# A minibinder for a BLUF domain-containing protein from Flavobacteriaceae

Target sequence: MIHTICYTSKTNNLSKEAVEAIFAKTYTNNSLKNITGILLHGMDDFFQVLEGPEDVIVPLFEDVICKDERHSDIFTIINKPKPKALFANYSSTFNIVRNADQLENLKLYLRANKESTTAEKMQRLLEPFLIVL

Starting binder: NREAEAARLLLNAKLRLPRFDPVEGINYELVESGGKYYAFNISTPESAKTDFTEISRAEFQRLFDEAMDQ

Folding the sequences together gives this model.
């Protein structure tokens, strides 16, 4: 079982530089811990998926992410074990989605996994970000 | 005007997730827009223009969790 957390949050007008610093740190830290998933920023919101062992993912979310003052109003979309990691075959590392081309590639990947109800719902939740990136 | 308000809410929506109510047999869309939470009756294109209700964050979360679980 792979523990999956998916959430959105408000970034309260963070600068592009502050967002990029968060992107770089998140990529490095999550990749070193063998965490897969995505992080993107649009509409003054983060959207993130974290996948990995429960004893890594849950403390990261509760003790670090939820306490980070650079975002607020965290809305939890998924927080439960799943049979497999949704993004395991997308990339071997954690993924930062910076632009429309990268988001479109992600959308194509999710569409190819049409047997997964999680992938279908993820596509729907990402639609507003496609407009802004 | 109700239709204009619905259009504005949907244009600015940040979370949108369809939900089927098996008891009433009605299709809803759960919408977060402007920091507020709504349920839109999307059973027809016409109902989506006028039949929407603001709901609490707690109720939105409950319904959203149900929709994610199917």
């Amino acid at each position: 079982m792979i523990h999956t957390i998916c959430y959105t949050s408000k970034t309260n007008n963070l600068s592009k530089e502050a967002v990029e610093a968060i992107f770089a740190k998140t990529y490095t830290n999550n990749s070193l811990k063998n965490i897969t998933g995505i992080l993107l920023h649009g509409m003054d919101d983060f959207f993130q998926v974290l996948e990995g062992p429960e004893d890594v993912i849950v403390p990261l979310f509760e003790d670090v992410i939820c306490k980070d003052e650079r975002h607020s109003d965290i809305f939890t979309i998924i927080n439960k074990p799943k049979p497999k990691a949704l993004f395991a075959n997308y990339s071997s590392t954690f993924n930062i989605v910076r632009n429309a081309d990268q988001l479109e590639n992600l959308k194509l990947y999710l569409r190819a996994n049409k047997e997964s109800t999680t992938a279908e719902k993820m596509q729907r939740l990402l639609e507003p970000f496609l407009i802004v990136l | 005007n109700r239709e204009a308000e619905a259009a504005r809410l949907l244009l600015n929506a940040k979370l949108r997730l369809p939900r089927f109510d098996p008891v009433e047999g009605i299709n809803y869309e759960l919408v977060e827009s402007g920091g507020k939470y709504y349920a839109f009756n999307i059973s027809t294109p016409e109902s989506a223009k006028t039949d929407f209700t603001e709901i609490s964050r707690a109720e939105f979360q409950r319904l959203f969790d149900e929709a994610m679980d199917q």

The structures and outcomes we discuss come from a structural model, so they are plausible predictions that no measurement has verified.

## The binder's first strand

We begin with L15T and R16L. The binder's L15 rests against target F75, while R16 only grazes target R124 and L125. With both replacements, the complex is predicted to form far less readily, and we keep the starting design. The model finds no reliable placement for the mutant. Losing a hydrophobic partner for F75 may matter, but we cannot separate the two changes.

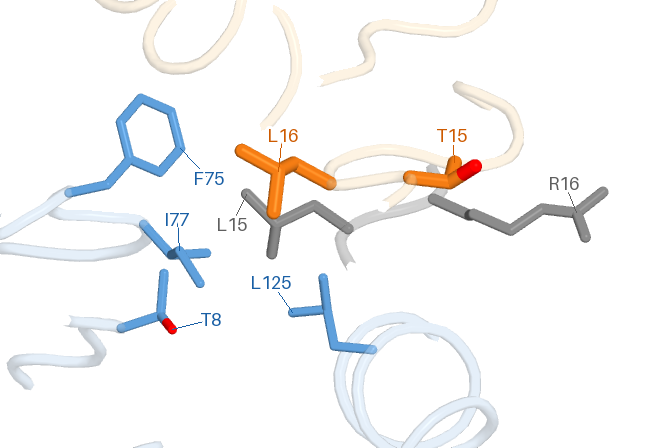
L15T and R16L near target F75, I77 and L125, with old side chains in gray, new ones in orange and target residues in blue. Dashes in these pictures mark polar contacts in a single prediction; the text counts only contacts that most of the models share.

Now take K14R. The lysine forms a salt bridge with target D45 and touches M43, hydrogen bonding to its backbone, but lies near the like charge of target K10. The prediction places this mutant above the starting design, making it the best design so far. Arginine keeps the salt bridge, gives up M43 and lies against T8 and D45. It probably gains by pairing with the acid while escaping K10.

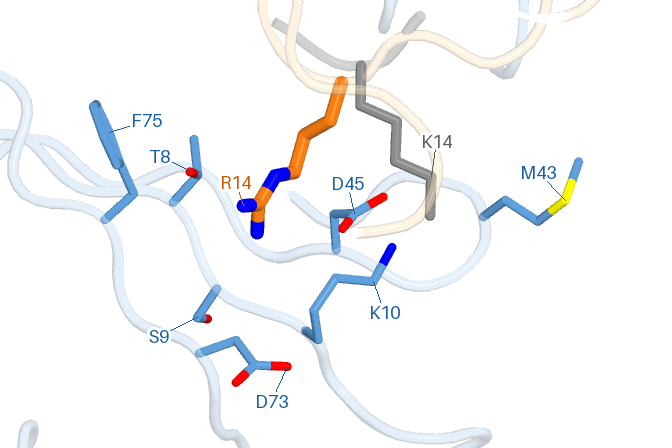
K14R among target T8, K10, M43 and D45.

## The third helix and target F75

F60R and F64L replace two aromatic rings on the third helix. Both touch target F75, and F64 also reaches I77 and L125. This mutant is predicted to perform far worse than the best design so far. No dependable complex emerges, perhaps because a charge and a smaller side chain cover this hydrophobic patch poorly.

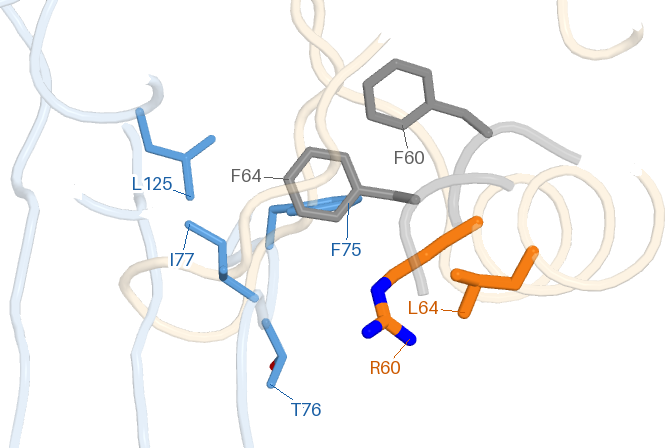
F60R and F64L, laid onto the earlier pose, beside target F75, I77 and L125.

F64M comes next, paired with D65H at a neighbor that has no lasting target contact. The complex is expected to form about as readily, so neither is kept. M64 touches only target I77, but H65 lies against T76 and I77 and hydrogen bonds to T76, including its backbone. Binder R57, Q61 and D69 also gain contacts, so gains may be offsetting losses.

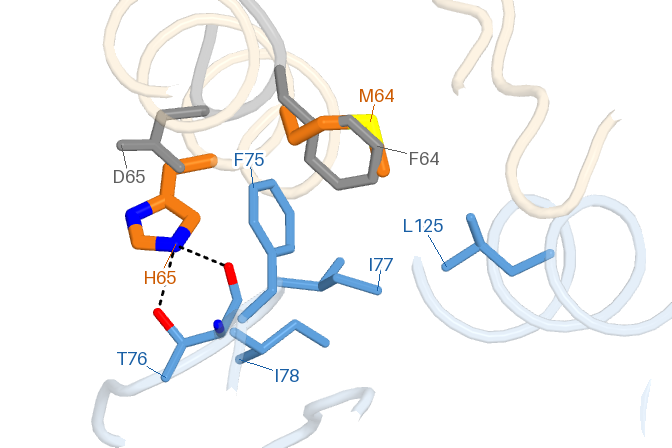
F64M and D65H beside target F75, T76, I77 and L125.

What about F64M alone, removing the ring that touches target F75, I77 and L125? The model places it far below the best design so far. Here methionine makes no lasting contact with the target. That suggests D65H was compensating in the previous mutant, and that methionine depends on its surroundings.

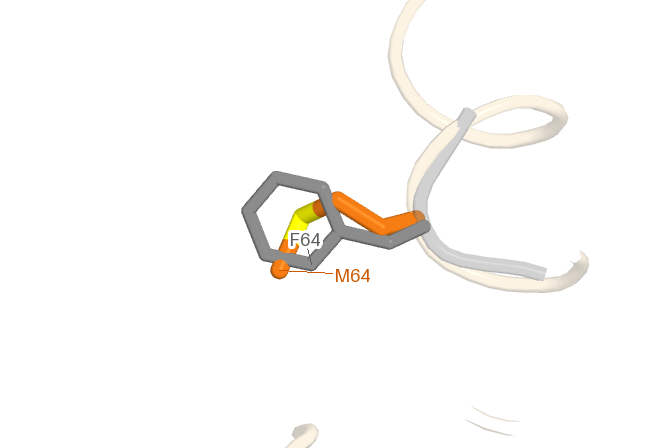
F64M, with the old binder laid onto the new pose and no target residue close enough to draw.

F60V and D69W alter the helix at two points: F60 touches target F75, and D69 forms a salt bridge with target K80. The mutant is predicted to perform far worse, and we set it aside. Its position on the target is uncertain. Valine may be too short for F75 and tryptophan cannot form a salt bridge, so either could contribute.

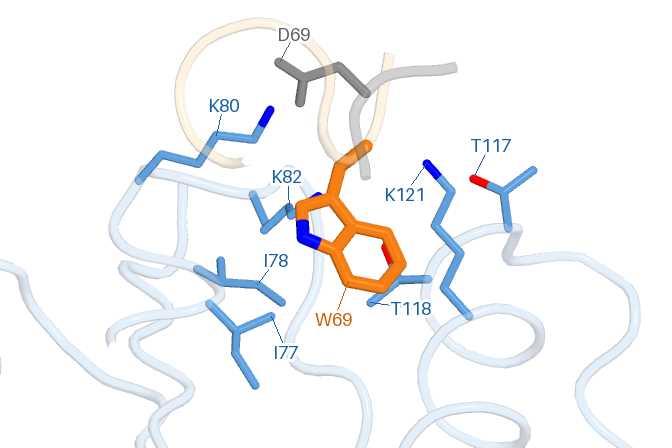
D69W near target I78, K80 and K82.

## Charged contacts and their neighbors

Back on the first strand, R14Y replaces the arginine that touches target T8 and pairs with D45. The complex is predicted to form far less readily, so arginine stays. The model cannot settle on a binding arrangement. Lysine and arginine both offer D45 a positive charge, and its absence is the likely problem.

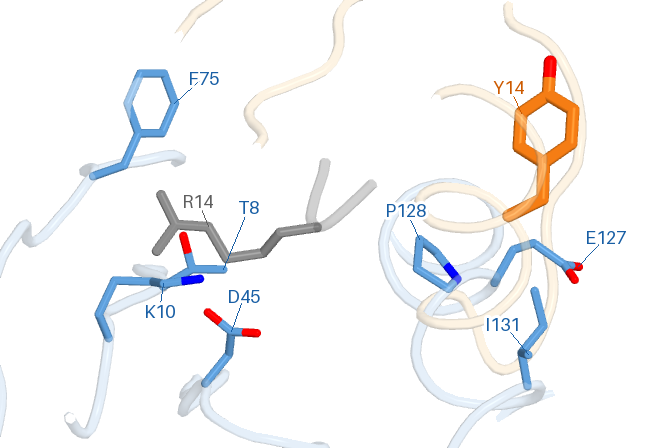
R14Y, laid onto the earlier pose, near target T8, K10 and D45.

At the binder's tail, D69W and Q70E change the partner of target K80 and a loop residue resting on target K121. The prediction puts this mutant below the best design so far. W69 lies against target I78, K80 and K82, while E70 hardly reaches K121. The added surface apparently fails to repay the lost salt bridge and loosened tail.

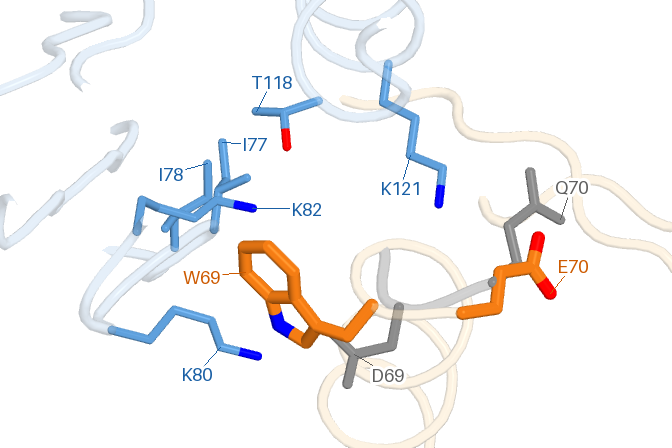
D69W and Q70E near target I78, K80, K82 and K121.

Consider Y37W with M68I. Y37, on the third strand, touches target F75. M68, on the third helix, spans target I77, I78, K121 and L125, and makes a backbone hydrogen bond to K121. The mutant is predicted to perform far worse and is dropped. It has no trustworthy placement. Both replacements are hydrophobic, so shape may be the issue: a larger ring, or a branched side chain with less reach.

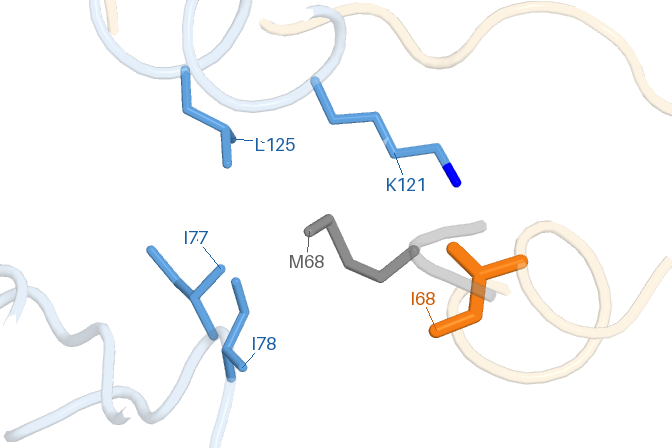
M68I, laid onto the earlier pose, among target I77, I78, K121 and L125.

## The periphery and the target's helix

L11A, in the first helix, and R19W, in the first strand, replace residues with no lasting target contact. The complex is predicted to form more readily, and both join the best design so far. Neither new residue holds onto the target, so the contacts do not explain the gain.

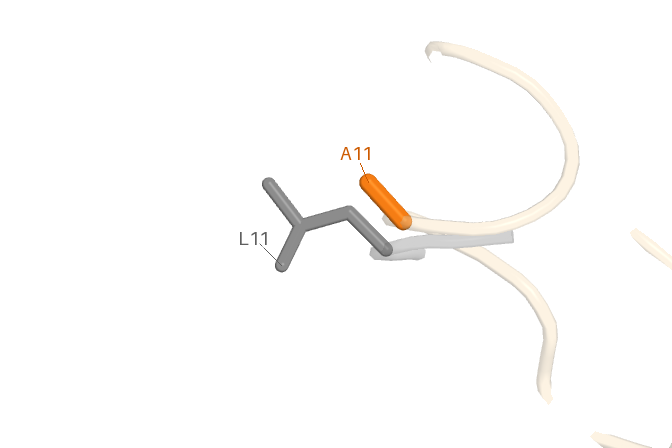
L11A, with no target residue close enough to draw.

A67R puts a long, charged side chain on the third helix, where alanine makes a backbone hydrogen bond to target K121. The model places it far below the best design so far. Arginine keeps that bond and adds a salt bridge to target E120, but sits near the positive K121 and R124. Binder P18 also loses its contact with R124. Repulsion and crowding probably outweigh the new ion pair.

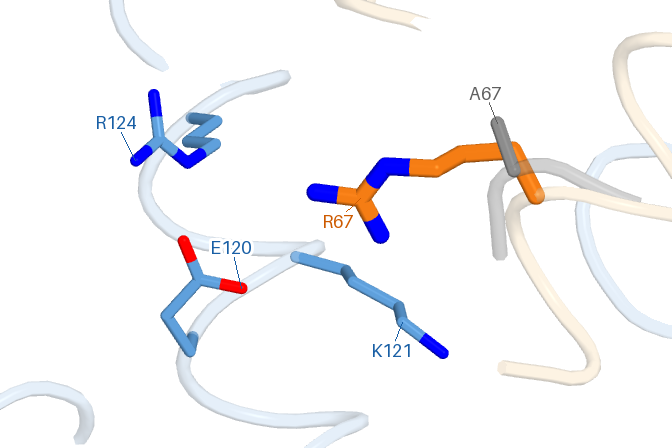
A67R beside target E120, K121 and R124.

K49Y, in the second helix, and D65R, in the third, both start from residues that do not engage the target. This mutant is predicted to perform on par with the best design so far, which we retain. Y49 stays clear, while R65 touches target F75 and hydrogen bonds to the T76 backbone. Meanwhile binder L17, R57 and F60 lose their contacts with L125, I74 and F75, respectively, so this looks like an even trade.

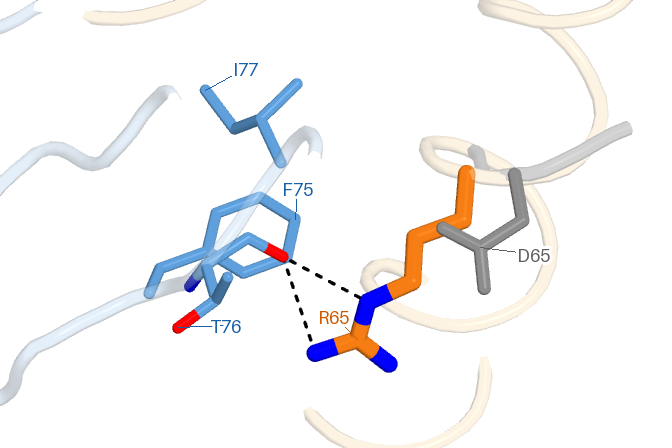
D65R beside target F75, T76 and I77.

L17K and A67E add charges opposite the target's helix, where L17 touches L125 and A67 bonds to K121. The complex is expected to form far less readily, and we keep neither. The binder adopts a different pose, with both new residues out of contact. Lysine plausibly suits the hydrophobic L125 poorly, though the glutamate may share the blame.

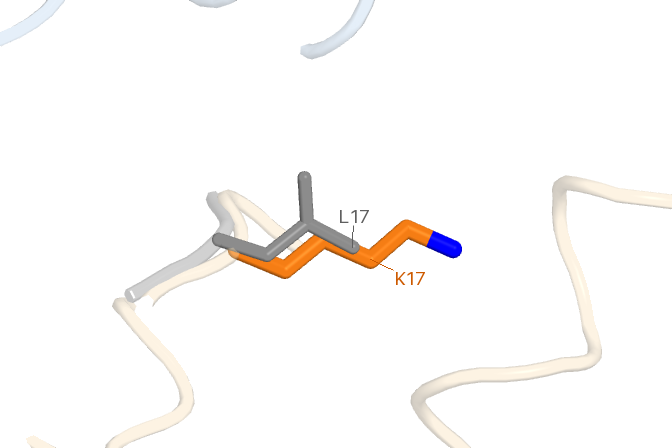
L17K, with the old binder laid onto the new pose and no target residue close enough to draw.

## Along the third helix

A58E changes a third-helix residue that has no lasting target contact. The prediction places it level with the best design so far, so alanine stays. Glutamate finds no partner either, which probably explains the indifference.

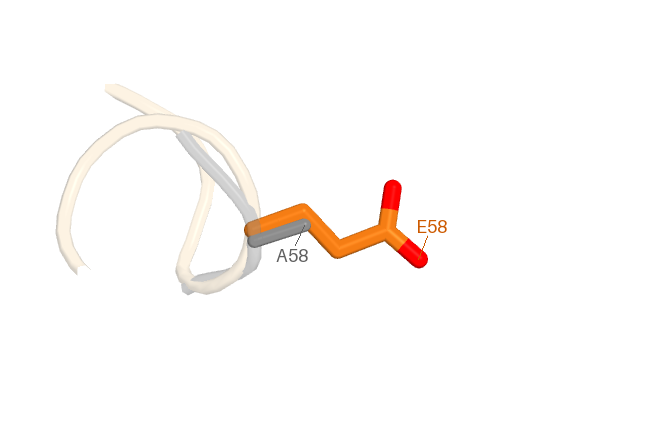
A58E, with no target residue close enough to draw.

F64M returns, now with E54V on the fourth strand. E54 does not engage the target, while F64 still touches target F75, I77 and L125. This mutant is predicted to perform better and becomes the best design so far. V54 makes no contact, M64 touches F75, and binder L17 gains target K121. Methionine has now appeared in level, much poorer and improved mutants. Its fit seems to depend on the rest of the binder, and neither replacement earns the credit alone.

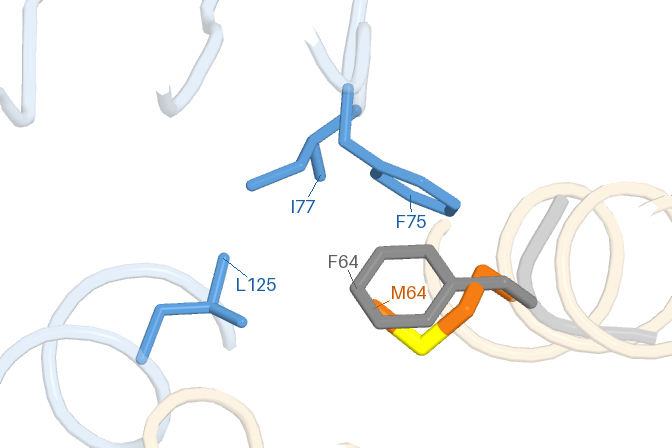
F64M beside target F75, I77 and L125.

M64V and Q70H replace the methionine on target F75 and a tail residue that now just brushes T117 and K121. The complex is predicted to form far less readily, so both are discarded. V64 touches F75 and I77, H70 remains marginal, and binder L17 loses K121. A short, branched residue may disturb the helix or its seating, despite touching more of the target.

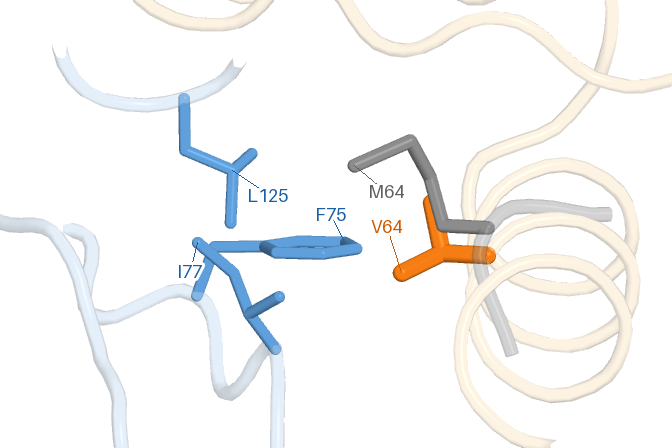
M64V beside target F75, I77 and L125.

R14K restores the lysine opposite target T8 and D45, while M68E replaces the methionine spanning target I77, I78, K121 and L125. The model places this mutant far below the best design so far. K14 regains its original contacts, including the unfavorable neighbor K10. E68 forms salt bridges with target K80 and K82, but of methionine's partners keeps only I78. Lysine was already the weaker choice, and lost hydrophobic cover probably adds to the cost.

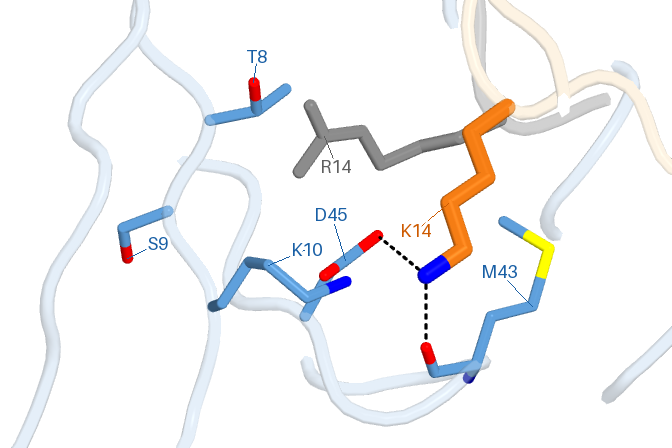
R14K among target T8, K10, M43 and D45.

A58D tries a shorter acid at the alanine that sits clear of the target. It is predicted to perform on par with the best design so far and is not kept. Like glutamate, aspartate stays out of contact, suggesting a tolerant position.

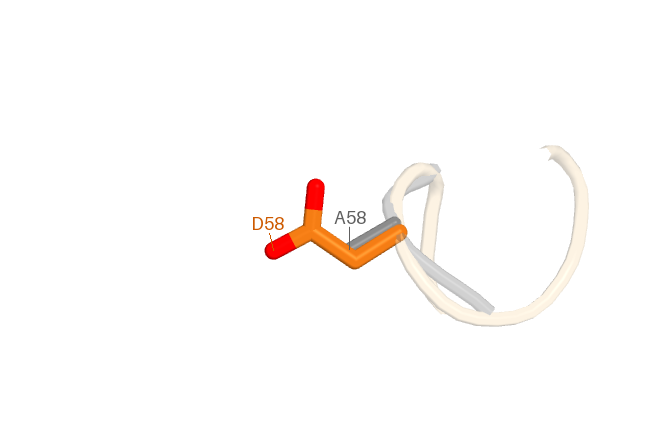
A58D, with no target residue close enough to draw.

Now Q61I with Q70E. Q61 touches target F75 and hydrogen bonds to the T76 backbone, while Q70 skims T117 and K121. The complex is predicted to form far less readily, and we keep both glutamines. I61 still touches F75 but cannot make that hydrogen bond, and binder R57 loses its own to the target's I74 backbone. E70 gains a salt bridge with K121, apparently too little to compensate.

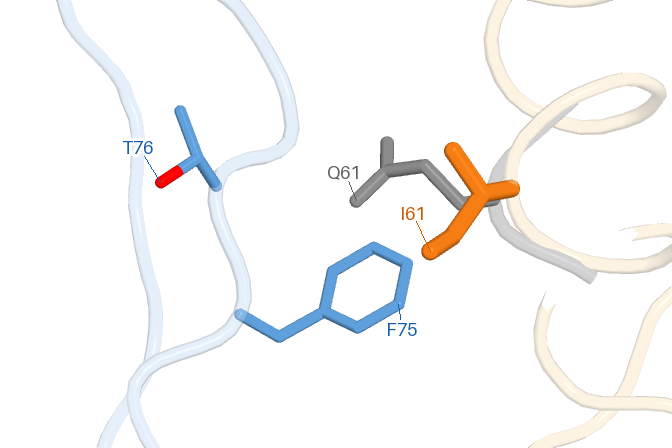
Q61I beside target F75 and T76.

## What this target asks of a binder

The best design overall carries L11A, K14R, R19W, E54V and F64M. It is predicted to bind far better than the starting design, and the model is confident about its interface.

Final binder: NREAEAARLLANARLRLPWFDPVEGINYELVESGGKYYAFNISTPESAKTDFTVISRAEFQRLMDEAMDQ

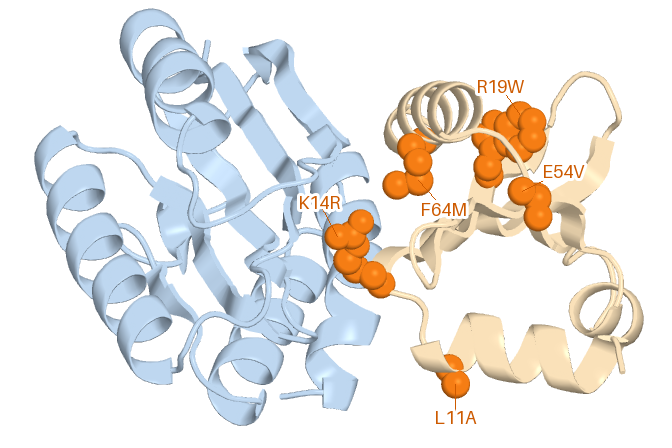
The final complex, with the target in pale blue, the binder in pale orange and the changed side chains as orange spheres.

The predictions favor hydrophobic cover for target F75 and I77. Binder L15, Y37, F60 and M64 gather around F75, while M68 reaches from I77 and I78 to K121 and L125. L17 and P18 cover the target's helix around R124. Position 64 accommodates phenylalanine or, in the right background, methionine.

Around this patch, they favor arginine at binder position 14 for target D45, aspartate at 69 for K80, and R57 and Q61 to hydrogen bond with the backbone of target I74 and T76. Position 67 appears best left as alanine, while 58 tolerates acids. Changes away from the interface can accompany gains that the contacts do not explain.

The predictions argue against putting charges or short, branched side chains in place of the hydrophobic contacts, and against adding positive charge beside target K121 and R124. In these models, a new salt bridge does not make up for disturbing the contacts that already hold the binder in place.